A glycine sat midway along one of the target's helices, where the absence of a side chain left room for a binder to lie close to the backbone. The target was a histidine phosphatase family protein from a Dehalococcoidia bacterium, possibly a single domain of it, and the binder was a nanobody. All structures and effects on binding here came from prediction, and none was measured.

Target sequence: MRLFLVRHGQSTYNRDGLGLGREDPPLTDLGLRQTVAAVERLAGERVDRILASPLERAAAIARGLADRTGAPLETREELIEMDVGETEGLPFREMRERFPAFIEAWRAPDPADVVMPGGESLAQVAARLEPLAAELHTFPDEDTVVAVSHNFVVRLLICRLLDLEVAAFRAFSLDLASVSTLSLRAGQASVRTLNNRCHLPADPNTGA

Starting nanobody: EVQLVESGGGLVQAGGSLRLSCVASGIDLSRDLMAWYRQPPGNERDWVATIVYSLTQYADSVKGRFTVSRDNAKNTLYLQMNSLEPEDTATYYCWDYENDIWGQGTLVTVSS

Folding the sequences together gives this model.
């Protein structure tokens, strides 16, 4: 089974450097173009199933892909972004000023049990992904599945599929609207590509 | 070869409704990022609404009153404008982001 893992395009909170979890800010003009680019990149693939976060910024790619391919689209609550609690909507400097103890704990080598103020921990997100990780191994070997989600969720799902500890989520980054590809077979997962950005438009603000 | 032609503008009383159309040729609307803008008399163009696939986004000033949609079979973009107010008076334009092509505009006048 081929698994495409897709992070949503740029929202206004991403552009403005704000904490982003369960709120649903609109996509920027760049985010909308990234959405089209991600959809068009994947529309050339065989797509048998689309799984998506309920949040609009992720659902946009999933709906566009369903429109282009005719593949069934399922909204999956477990794919919703980490609840970042009181850091939602705050610039990083303000998070540091308001929550210095949280920021210190979060920067430790293993932050798995560190709870966002009023939100989730990485361990809690990993736990709610466990049934999905098991389900992904049950799909037919010839199928292609696309899952559209968010920064923390996609990184933690990759860690779980590779049997890595939660702390390993820091070993890689996933850019906005990037596509990562895994192969799932015989109860084993392998990474084919990580953080692929070849389909994306140039962004003068990222220095690319 | 790409053309966008707006229609459906006119004079309407406050509280009324209008439906604008933007007929496209030379592009496939189902794939393009499309938008509506408006230019009030003596002012700059303001963003109104955007559509790409099934995603829609609206300016705060029109949210809940205006709805953007499209008919892929007719290659036509629509703007349904309800609960119109005098400040909605403007020339309305459709725009194709990918091709940077504007329509000619259609005038909407809302009288009090």
């Amino acid at each position: 089974m081929r698994l495409f893992l897709v992070r949503h395009g740029q929202s206004t909170y991403n552009r403005d450097g704000l904490g982003l979890g369960r709120e649903d800010p609109p996509l920027t003009d760049l985010g909308l173009r990234q959405t089209v680019a991600a959809v068009e990149r994947l529309a050339g693939e065989r797509v048998d199933r689309i799984l998506a976060s309920p949040l609009e910024r992720a659902a946009a790619i999933a709906r566009g892909l369903a429109d282009r391919t005719g593949a069934p689209l399922e909204t999956r609550e477990e794919l919703i972004e980490m609840d970042v609690g009181e850091t939602e909507g705050l610039p990083f400097r303000e998070m540091r000023e308001r929550f210095p103890a949280f920021i210190e704990a979060w920067r430790a080598p293993d932050p798995a049990d560190v709870v966002m103020p009023g939100g989730e921990s990485l361990a809690q997100v990993a736990a709610r992904l466990e049934p999905l990780a098991a389900e992904l191994h049950t799909f037919p070997d010839e199928d292609t599945v696309v899952a559209v989600s968010h920064n923390f969720v996609v990184r933690l799902l990759i860690c779980r599929l590779l049997d890595l500890e939660v702390a390993a989520f820091r070993a890689f980054s996933l850019d906005l609207a990037s596509v990562s590809t895994l192969s799932l077979r015989a109860g084993q997962a392998s990474v084919r590509t990580l953080n692929n950005r070849c389909h994306l438009p140039a962004d003068p603000n990222t220095g690319a | 070869e790409v053309q966008l032609v707006e229609s459906g503008g006119g004079l309407v009383q406050a509280g009324g409704s209008l439906r604008l159309s933007c007929v496209a040729s030379g592009i496939d609307l189902s794939r393009d990022l499309m938008a509506w803008y408006r230019q009030p008399p003596g002012n700059e163009r303001d963003w109104v609404a955007t559509i790409v696939y099934s995603l829609t986004q609206y300016a705060d000033s029109v949210k809940g009153r205006f709805t953007v949609s499209r008919d892929n079979a007719k290659n036509t973009l629509y703007l349904q404008m309800n609960s119109l107010e005098p400040e909605d008076t403007a020339t309305y334009y459709c725009w194709d982001y990918e091709n940077d092509i504007w329509g000619q505009g259609t005038l909407v006048t809302v009288s009090s």

Numbering is sequential along each chain, with no antibody scheme. In the starting model, the binder's Tyr53 lay against that glycine, Gly64, and the target's Val36, Val39 and Arg68, and hydrogen-bonded to its Glu40. Neighbouring CDR2 residues reached the target's Leu32, Ala60 and the loop at Pro26 and Leu27, while CDR1 met Leu32 and Arg68. All mutations were in the binder.

## Trial 1

Val52→Ala, Tyr53→Thr and Gln57→Asn were predicted to worsen binding greatly. These CDR2 residues had touched the target's Val36, the surface around Gly64 and the Leu27 backbone, respectively. The variant could not be placed with confidence. Shorter side chains may have fallen short of their partners, though no single mutation could be blamed.

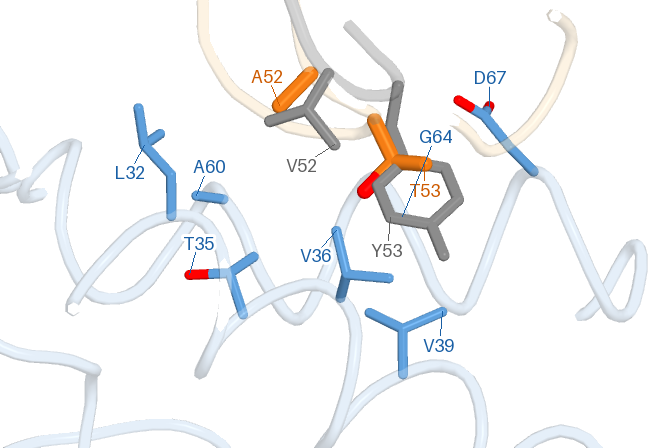
Tyr53→Thr and Val52→Ala laid onto the earlier pose near the target's Val36, Val39 and Gly64, with old side chains gray, new ones orange and target residues blue. Here and below, any dashes link polar atoms that lie close in one sampled model; the description keeps to bonds found in a majority of the models.

## Trial 2

The short version for Arg31→Trp, Ser54→Glu and Gln57→Ile: likely far worse binding. No reliable pose emerged. Tryptophan removed a positive charge near the target's Arg68, but glutamate brought a negative one near its Asp67, and isoleucine could not replace the glutamine's hydrogen bond to the Leu27 backbone. Either cost might have outweighed the relief.

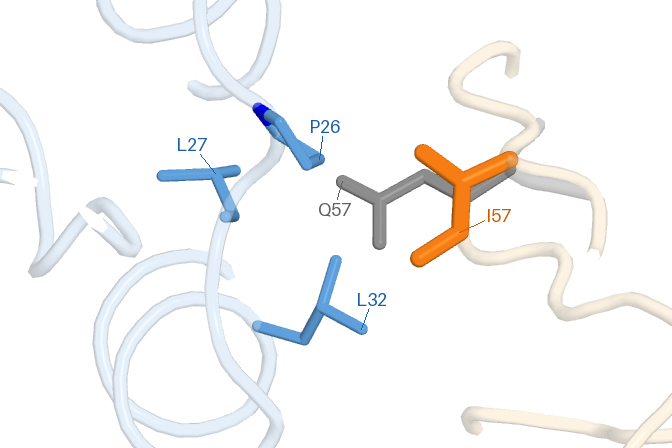
Gln57→Ile laid onto the earlier pose beside the target's Pro26, Leu27 and Leu32.

## Trial 3

Val52→Met alone seemed to diminish predicted affinity sharply. Valine had rested against the target's Val36, whereas methionine left the binder's position uncertain. Both are hydrophobic, so shape was the likelier problem: a long side chain may not have fitted so near the helix.

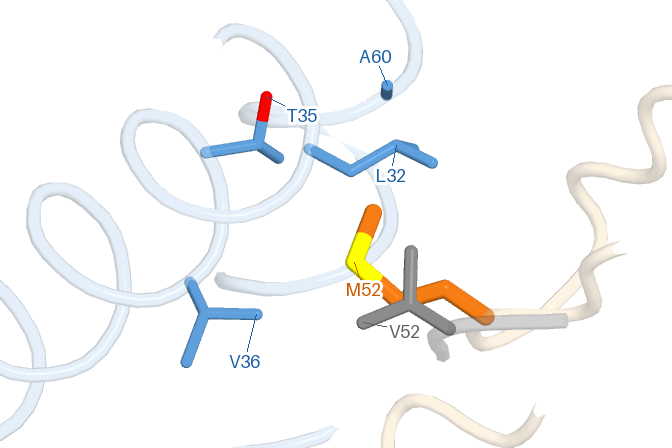
Val52→Met among the target's Leu32, Thr35, Val36 and Ala60.

## Trial 4

With Arg31→Tyr and Tyr97→Asp, the model predicted tighter binding. In CDR1, Arg31 had held its positive charge close to the target's Arg68; the neutral tyrosine lay against Arg68 and Asp67. In CDR3, Tyr97 had made no lasting contact, while aspartate formed a salt bridge with the target's Arg33.

Both changes plausibly suited this arginine-bearing surface, though their shares could not be separated. The binder's Gln57 lost its packing against the target's Leu27. The variant became the running best.

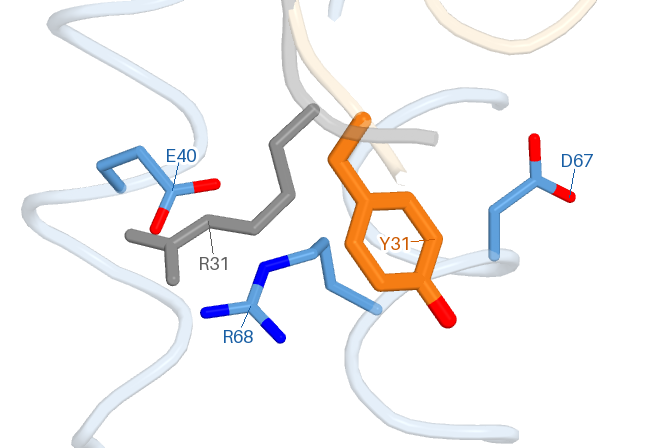
Arg31→Tyr beside the target's Glu40, Asp67 and Arg68.

## Trial 5

For Tyr53→Arg and Ser54→Glu, predicted binding worsened greatly. The pair removed the ring over the target's Gly64 and the serine that now hydrogen-bonded to its Arg63, and no dependable pose remained. The new charges might have found partners, but each also risked repulsion, from the target's Arg68 and Asp67 respectively.

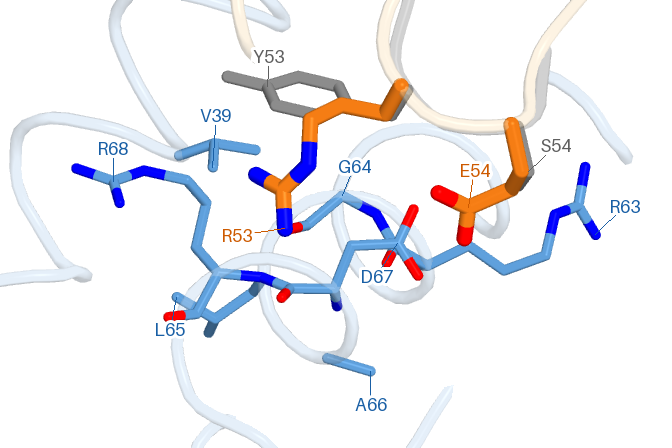
Tyr53→Arg and Ser54→Glu laid onto the earlier pose near the target's Arg63, Gly64, Asp67 and Arg68.

## Trial 6

Leu33→His came out as likely much worse for binding. This CDR1 leucine had nestled against the target's Leu32 and Arg33, and with histidine the complex was poorly defined. A flat, polar ring was probably a poor match for leucine and the hydrocarbon stem of arginine.

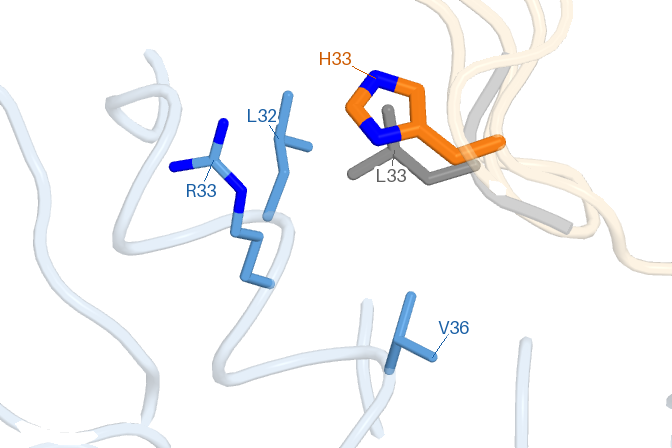
Leu33→His facing the target's Leu32, Arg33 and Val36.

## Trial 7

Leu55→Thr appeared to enhance predicted affinity. In the running best, this CDR2 leucine had leaned on the target's Glu56. Threonine instead touched Ala60 and hydrogen-bonded to Arg63, while the binder's Ser54 gained side-chain and backbone hydrogen bonds to the target's Asp67.

A small side chain with both a methyl and a hydroxyl seemed suited to this partly polar edge, and may have let the loop settle. The mutation was carried forward.

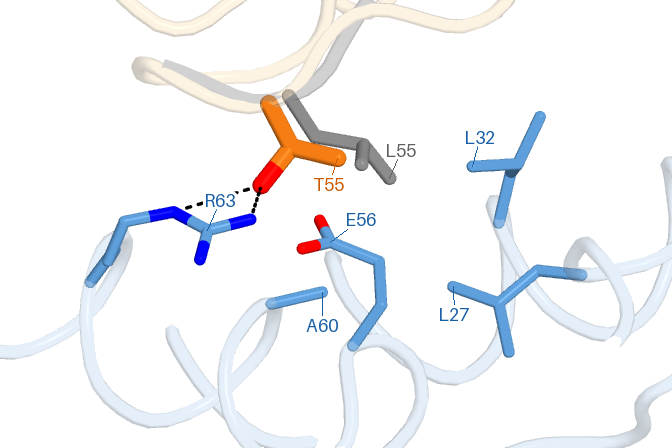
Leu55→Thr near the target's Glu56, Ala60 and Arg63.

## Trial 8

Introducing Tyr53→Gly gave far looser binding in the prediction. It deleted the ring that spanned the target's Val36, Val39, Gly64 and Arg68, along with the hydroxyl bonded to Glu40. No trustworthy pose survived, suggesting that this side chain anchored the interface, though glycine may also have loosened the loop.

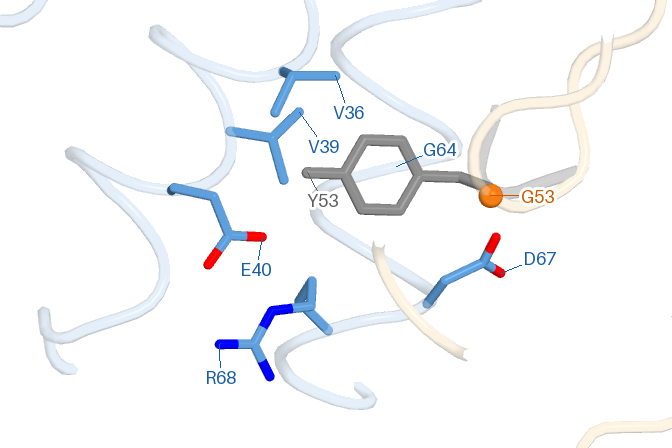
Tyr53→Gly laid onto the earlier pose opposite the target's Val36, Val39, Glu40 and Gly64.

## Trial 9

With Tyr53→Trp, modelled binding worsened greatly. The binder had no convincing placement, so an aromatic ring was apparently not enough. Tryptophan is wider and lacks the hydroxyl that reached the target's Glu40. The site seemed to need tyrosine's particular shape, its polar tip, or both.

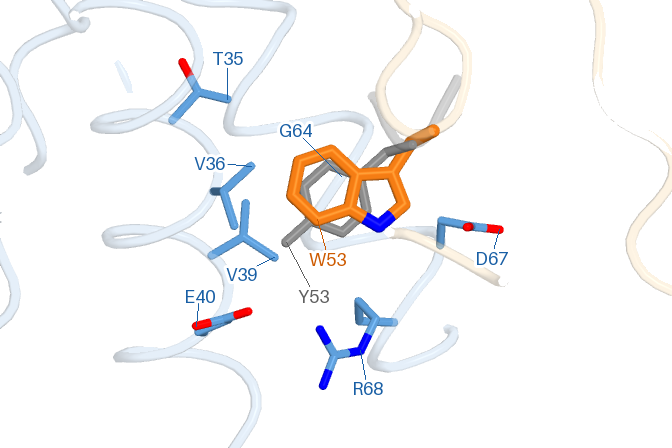
Tyr53→Trp among the target's Val36, Val39, Glu40, Gly64 and Arg68.

## Trial 10

The verdict on Leu33→Phe, Tyr53→Ile and Ser54→Met was likely far worse binding. The pose was unresolved. These hydrophobic replacements gave up side-chain hydrogen bonds to the target's Glu40 and Asp67 and put a bulky ring where leucine had met its Leu32. Losing the tyrosine may have been sufficient, so little could be learned about the other two.

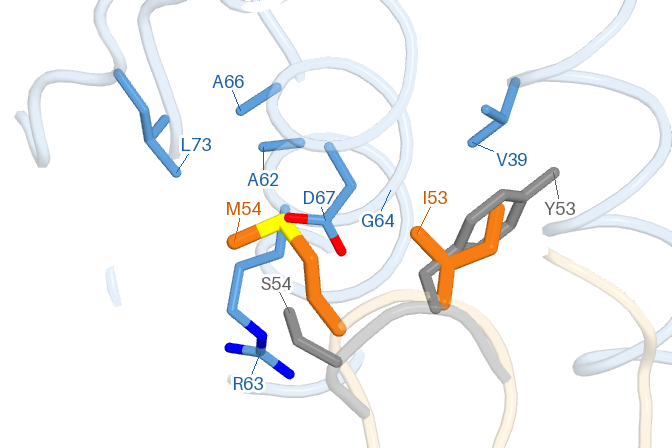
Tyr53→Ile and Ser54→Met laid onto the earlier pose near the target's Val39, Arg63, Gly64 and Asp67.

## Trial 11

Val52→Leu with Asp97→Tyr seemed to reduce predicted affinity steeply. Valine had only grazed the target's Leu32 and Val36; leucine pressed against both and Thr35. The restored Tyr97 touched the target's Arg33 but could form no salt bridge.

The binder's Ser54 gained a hydrogen bond to the target's Arg63, but its Leu33 lost touch with Arg33, and its Tyr53 lost both Val36 and the bond to Glu40. Extra bulk at position 52 may have displaced the anchor, although the charge change could not be discounted.

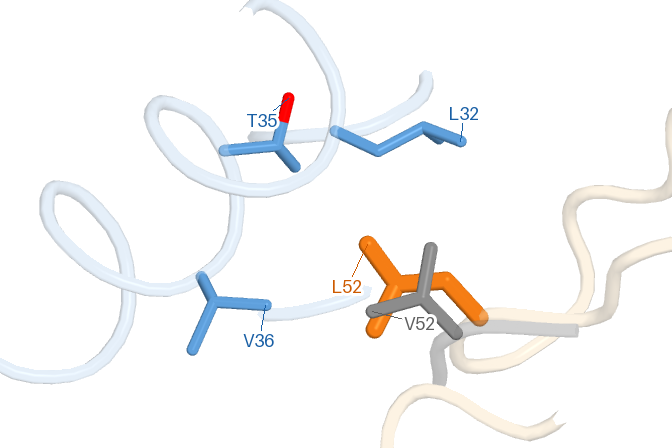
Val52→Leu against the target's Leu32, Thr35 and Val36.

## Trial 12

After Tyr31→Asp, Ser54→Gly and Thr55→Ser, much looser binding was predicted. No pose was well supported. Aspartate replaced a ring with a negative charge near the target's Asp67, glycine removed a hydroxyl bonded to that same residue, and serine lacked threonine's methyl near Ala60. Any of these could have contributed.

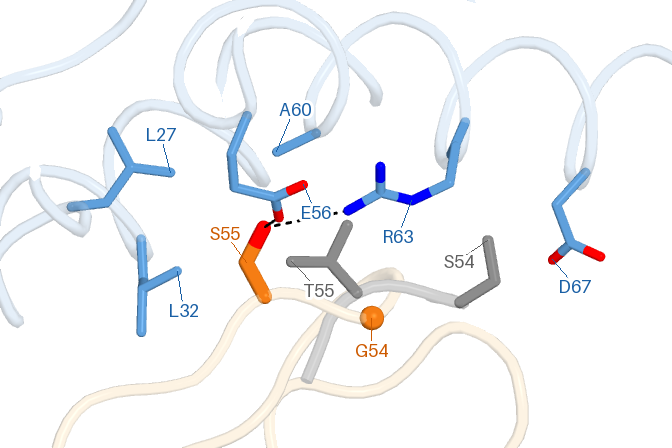
Thr55→Ser and Ser54→Gly near the target's Ala60, Arg63 and Asp67.

## Trial 13

For Asp28→Thr, Leu29→Ile and Leu33→Ile, all in CDR1, predicted binding improved. Binder positions 28 and 29 made no persistent contact before or after. Ile33 kept leucine's contacts with the target's Leu32 and Arg33 and added Val36, while the binder's Gln57 came to rest against the target's Pro26.

Isoleucine's branching may have fitted the helix better, but the other mutations could have helped by shaping the loop. All three entered the running best.

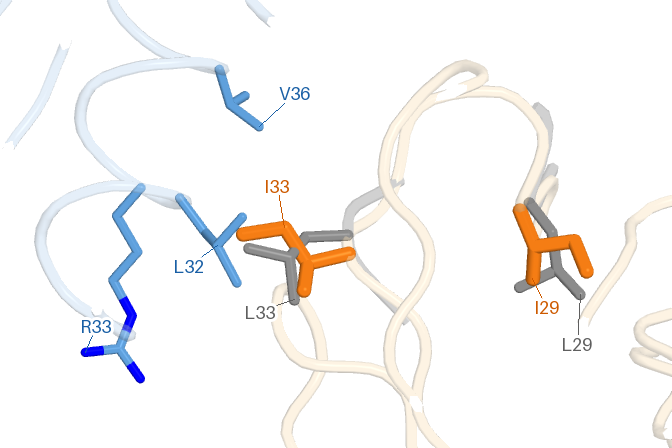
Leu33→Ile and Leu29→Ile, with the target's Leu32, Arg33 and Val36.

## Trial 14

In short, Gln57→Arg and Asp97→Gly likely made binding far worse. Arginine kept the hydrogen bond to the target's Leu27 backbone, traded Pro26 for Leu32 and formed a salt bridge with Asp29. Glycine abandoned the salt bridge to the target's Arg33.

The binder's Val52 and Ser54 also gained contacts, with the target's Leu32 and Arg63 respectively, yet the gains did not compensate. As in trial 11, the loss of Asp97 was a plausible but unisolated cause.

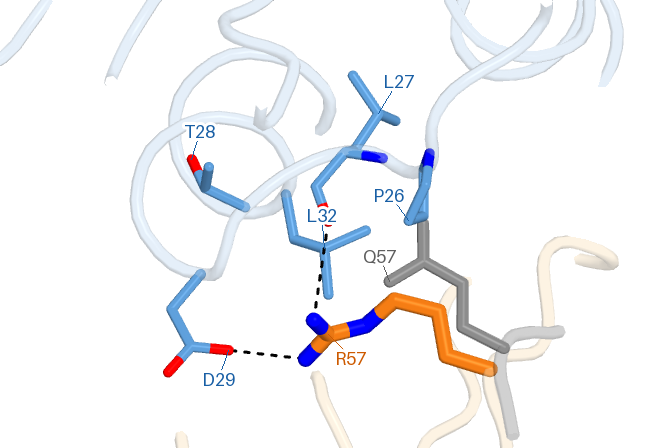
Gln57→Arg beside the target's Pro26, Leu27, Asp29 and Leu32.

## Trial 15

Tyr53→Ser and Trp95→Phe appeared to cut predicted affinity severely. The model found no secure placement. Serine kept a hydroxyl but was probably too short to reach the target's Glu40 or cover its valines. Trp95 had only brushed the target's Arg33, and its role could not be judged separately.

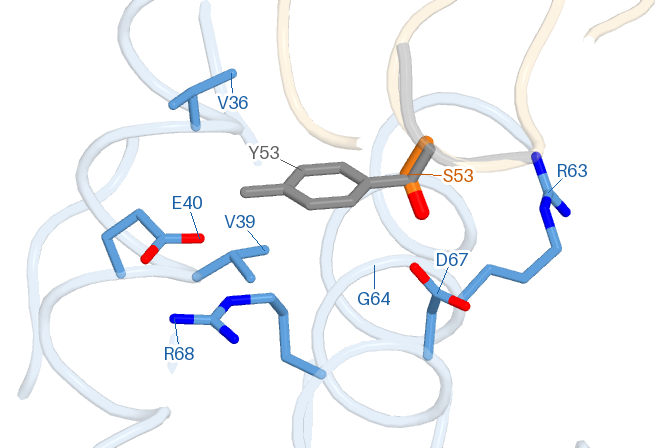
Tyr53→Ser laid onto the earlier pose near the target's Val36, Val39, Glu40 and Gly64.

## Trial 16

With Thr50→Ala, the prediction was far looser binding. Threonine had made only glancing contact with the target's Leu32, yet the variant had no firm pose. The contacts did not explain so large an effect; threonine may have supported the base of CDR2.

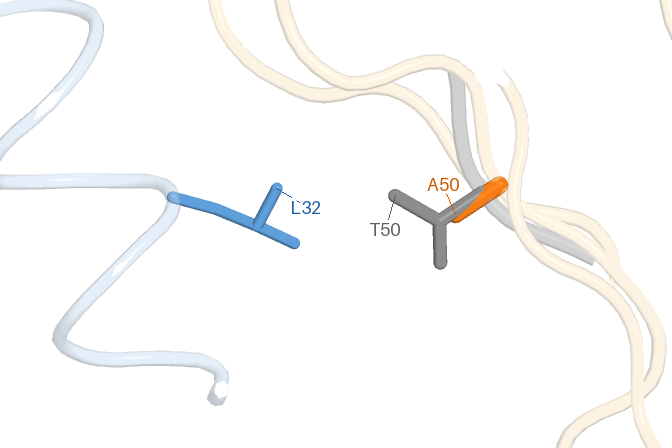
Thr50→Ala laid onto the earlier pose beside the target's Leu32.

## Trial 17

For Thr50→Tyr, computed binding worsened, though less severely than with alanine. Tyrosine lay more fully against the target's Leu32 and added a hydrogen bond to its Asp29. These gains did not account for the decline, which again hinted at a structural role for threonine.

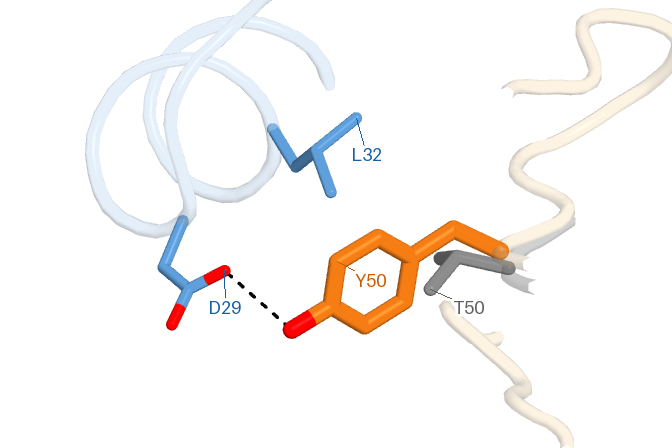
Thr50→Tyr beside the target's Asp29 and Leu32.

## Trial 18

The outlook for Tyr31→Glu, Thr50→Trp and Val52→Ile was likely much worse binding. The arrangement of the complex was left in doubt. Glutamate replaced the ring on the target's Arg68 with a charge near its acidic Glu40 and Asp67, while the other mutations added bulk near its Leu32. Repulsion and crowding were both possible.

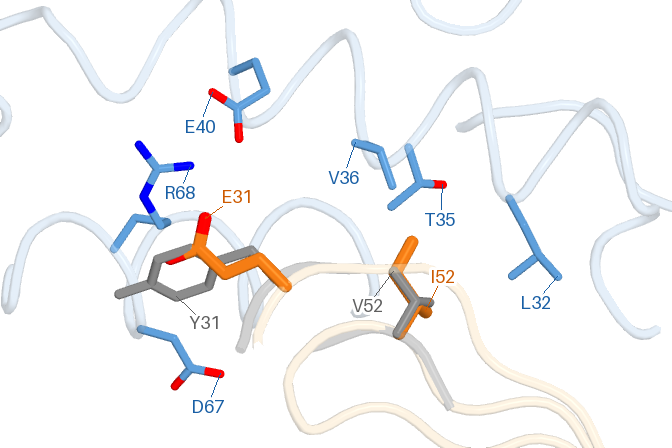
Tyr31→Glu and Val52→Ile near the target's Leu32, Val36, Glu40, Asp67 and Arg68.

## The resulting design

The best design came from trial 13 and carried Asp28→Thr, Leu29→Ile, Arg31→Tyr, Leu33→Ile, Leu55→Thr and Tyr97→Asp. It was predicted to bind far better than the start, with moderate confidence in the modelled interface.

Final nanobody: EVQLVESGGGLVQAGGSLRLSCVASGITISYDIMAWYRQPPGNERDWVATIVYSTTQYADSVKGRFTVSRDNAKNTLYLQMNSLEPEDTATYYCWDDENDIWGQGTLVTVSS

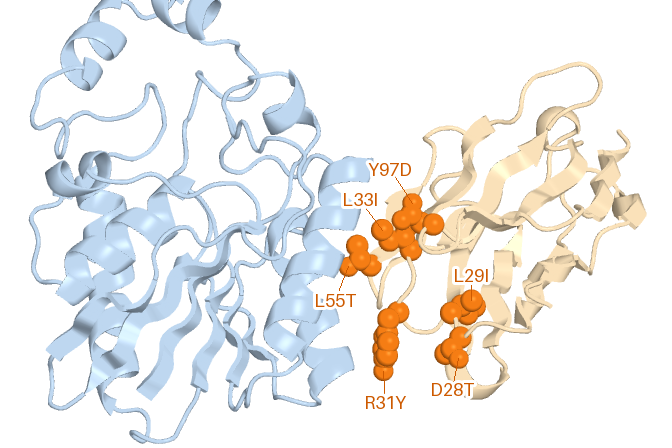
The whole final complex, with the target pale blue, the binder pale orange and side chains that differ from the start as orange spheres.

## What the predictions favored

The predictions favored tyrosine at binder position 53, lying across the target's Val36, Val39, Gly64 and Arg68 with its hydroxyl on Glu40. Beside it, they favored a branched aliphatic residue at 33 for the target's Leu32, Arg33 and Val36, and threonine at 55 for its Ala60 and Arg63. With evidence only from combined mutations, they also favored a neutral tyrosine at 31 against the target's Arg68, aspartate at 97 for its Arg33, and glutamine at 57 for its Pro26 and Leu27 backbone.

They argued against replacing the binder's Tyr53, putting a polar ring at 33, or resizing Thr50 and Val52, however light their contacts looked. More tentatively, they disfavored a charge at 31 and the loss of Ser54 or Asp97. Added contacts alone did not ensure better predicted binding: the gains came in designs that kept the tyrosine anchor and matched the shape and charge around it.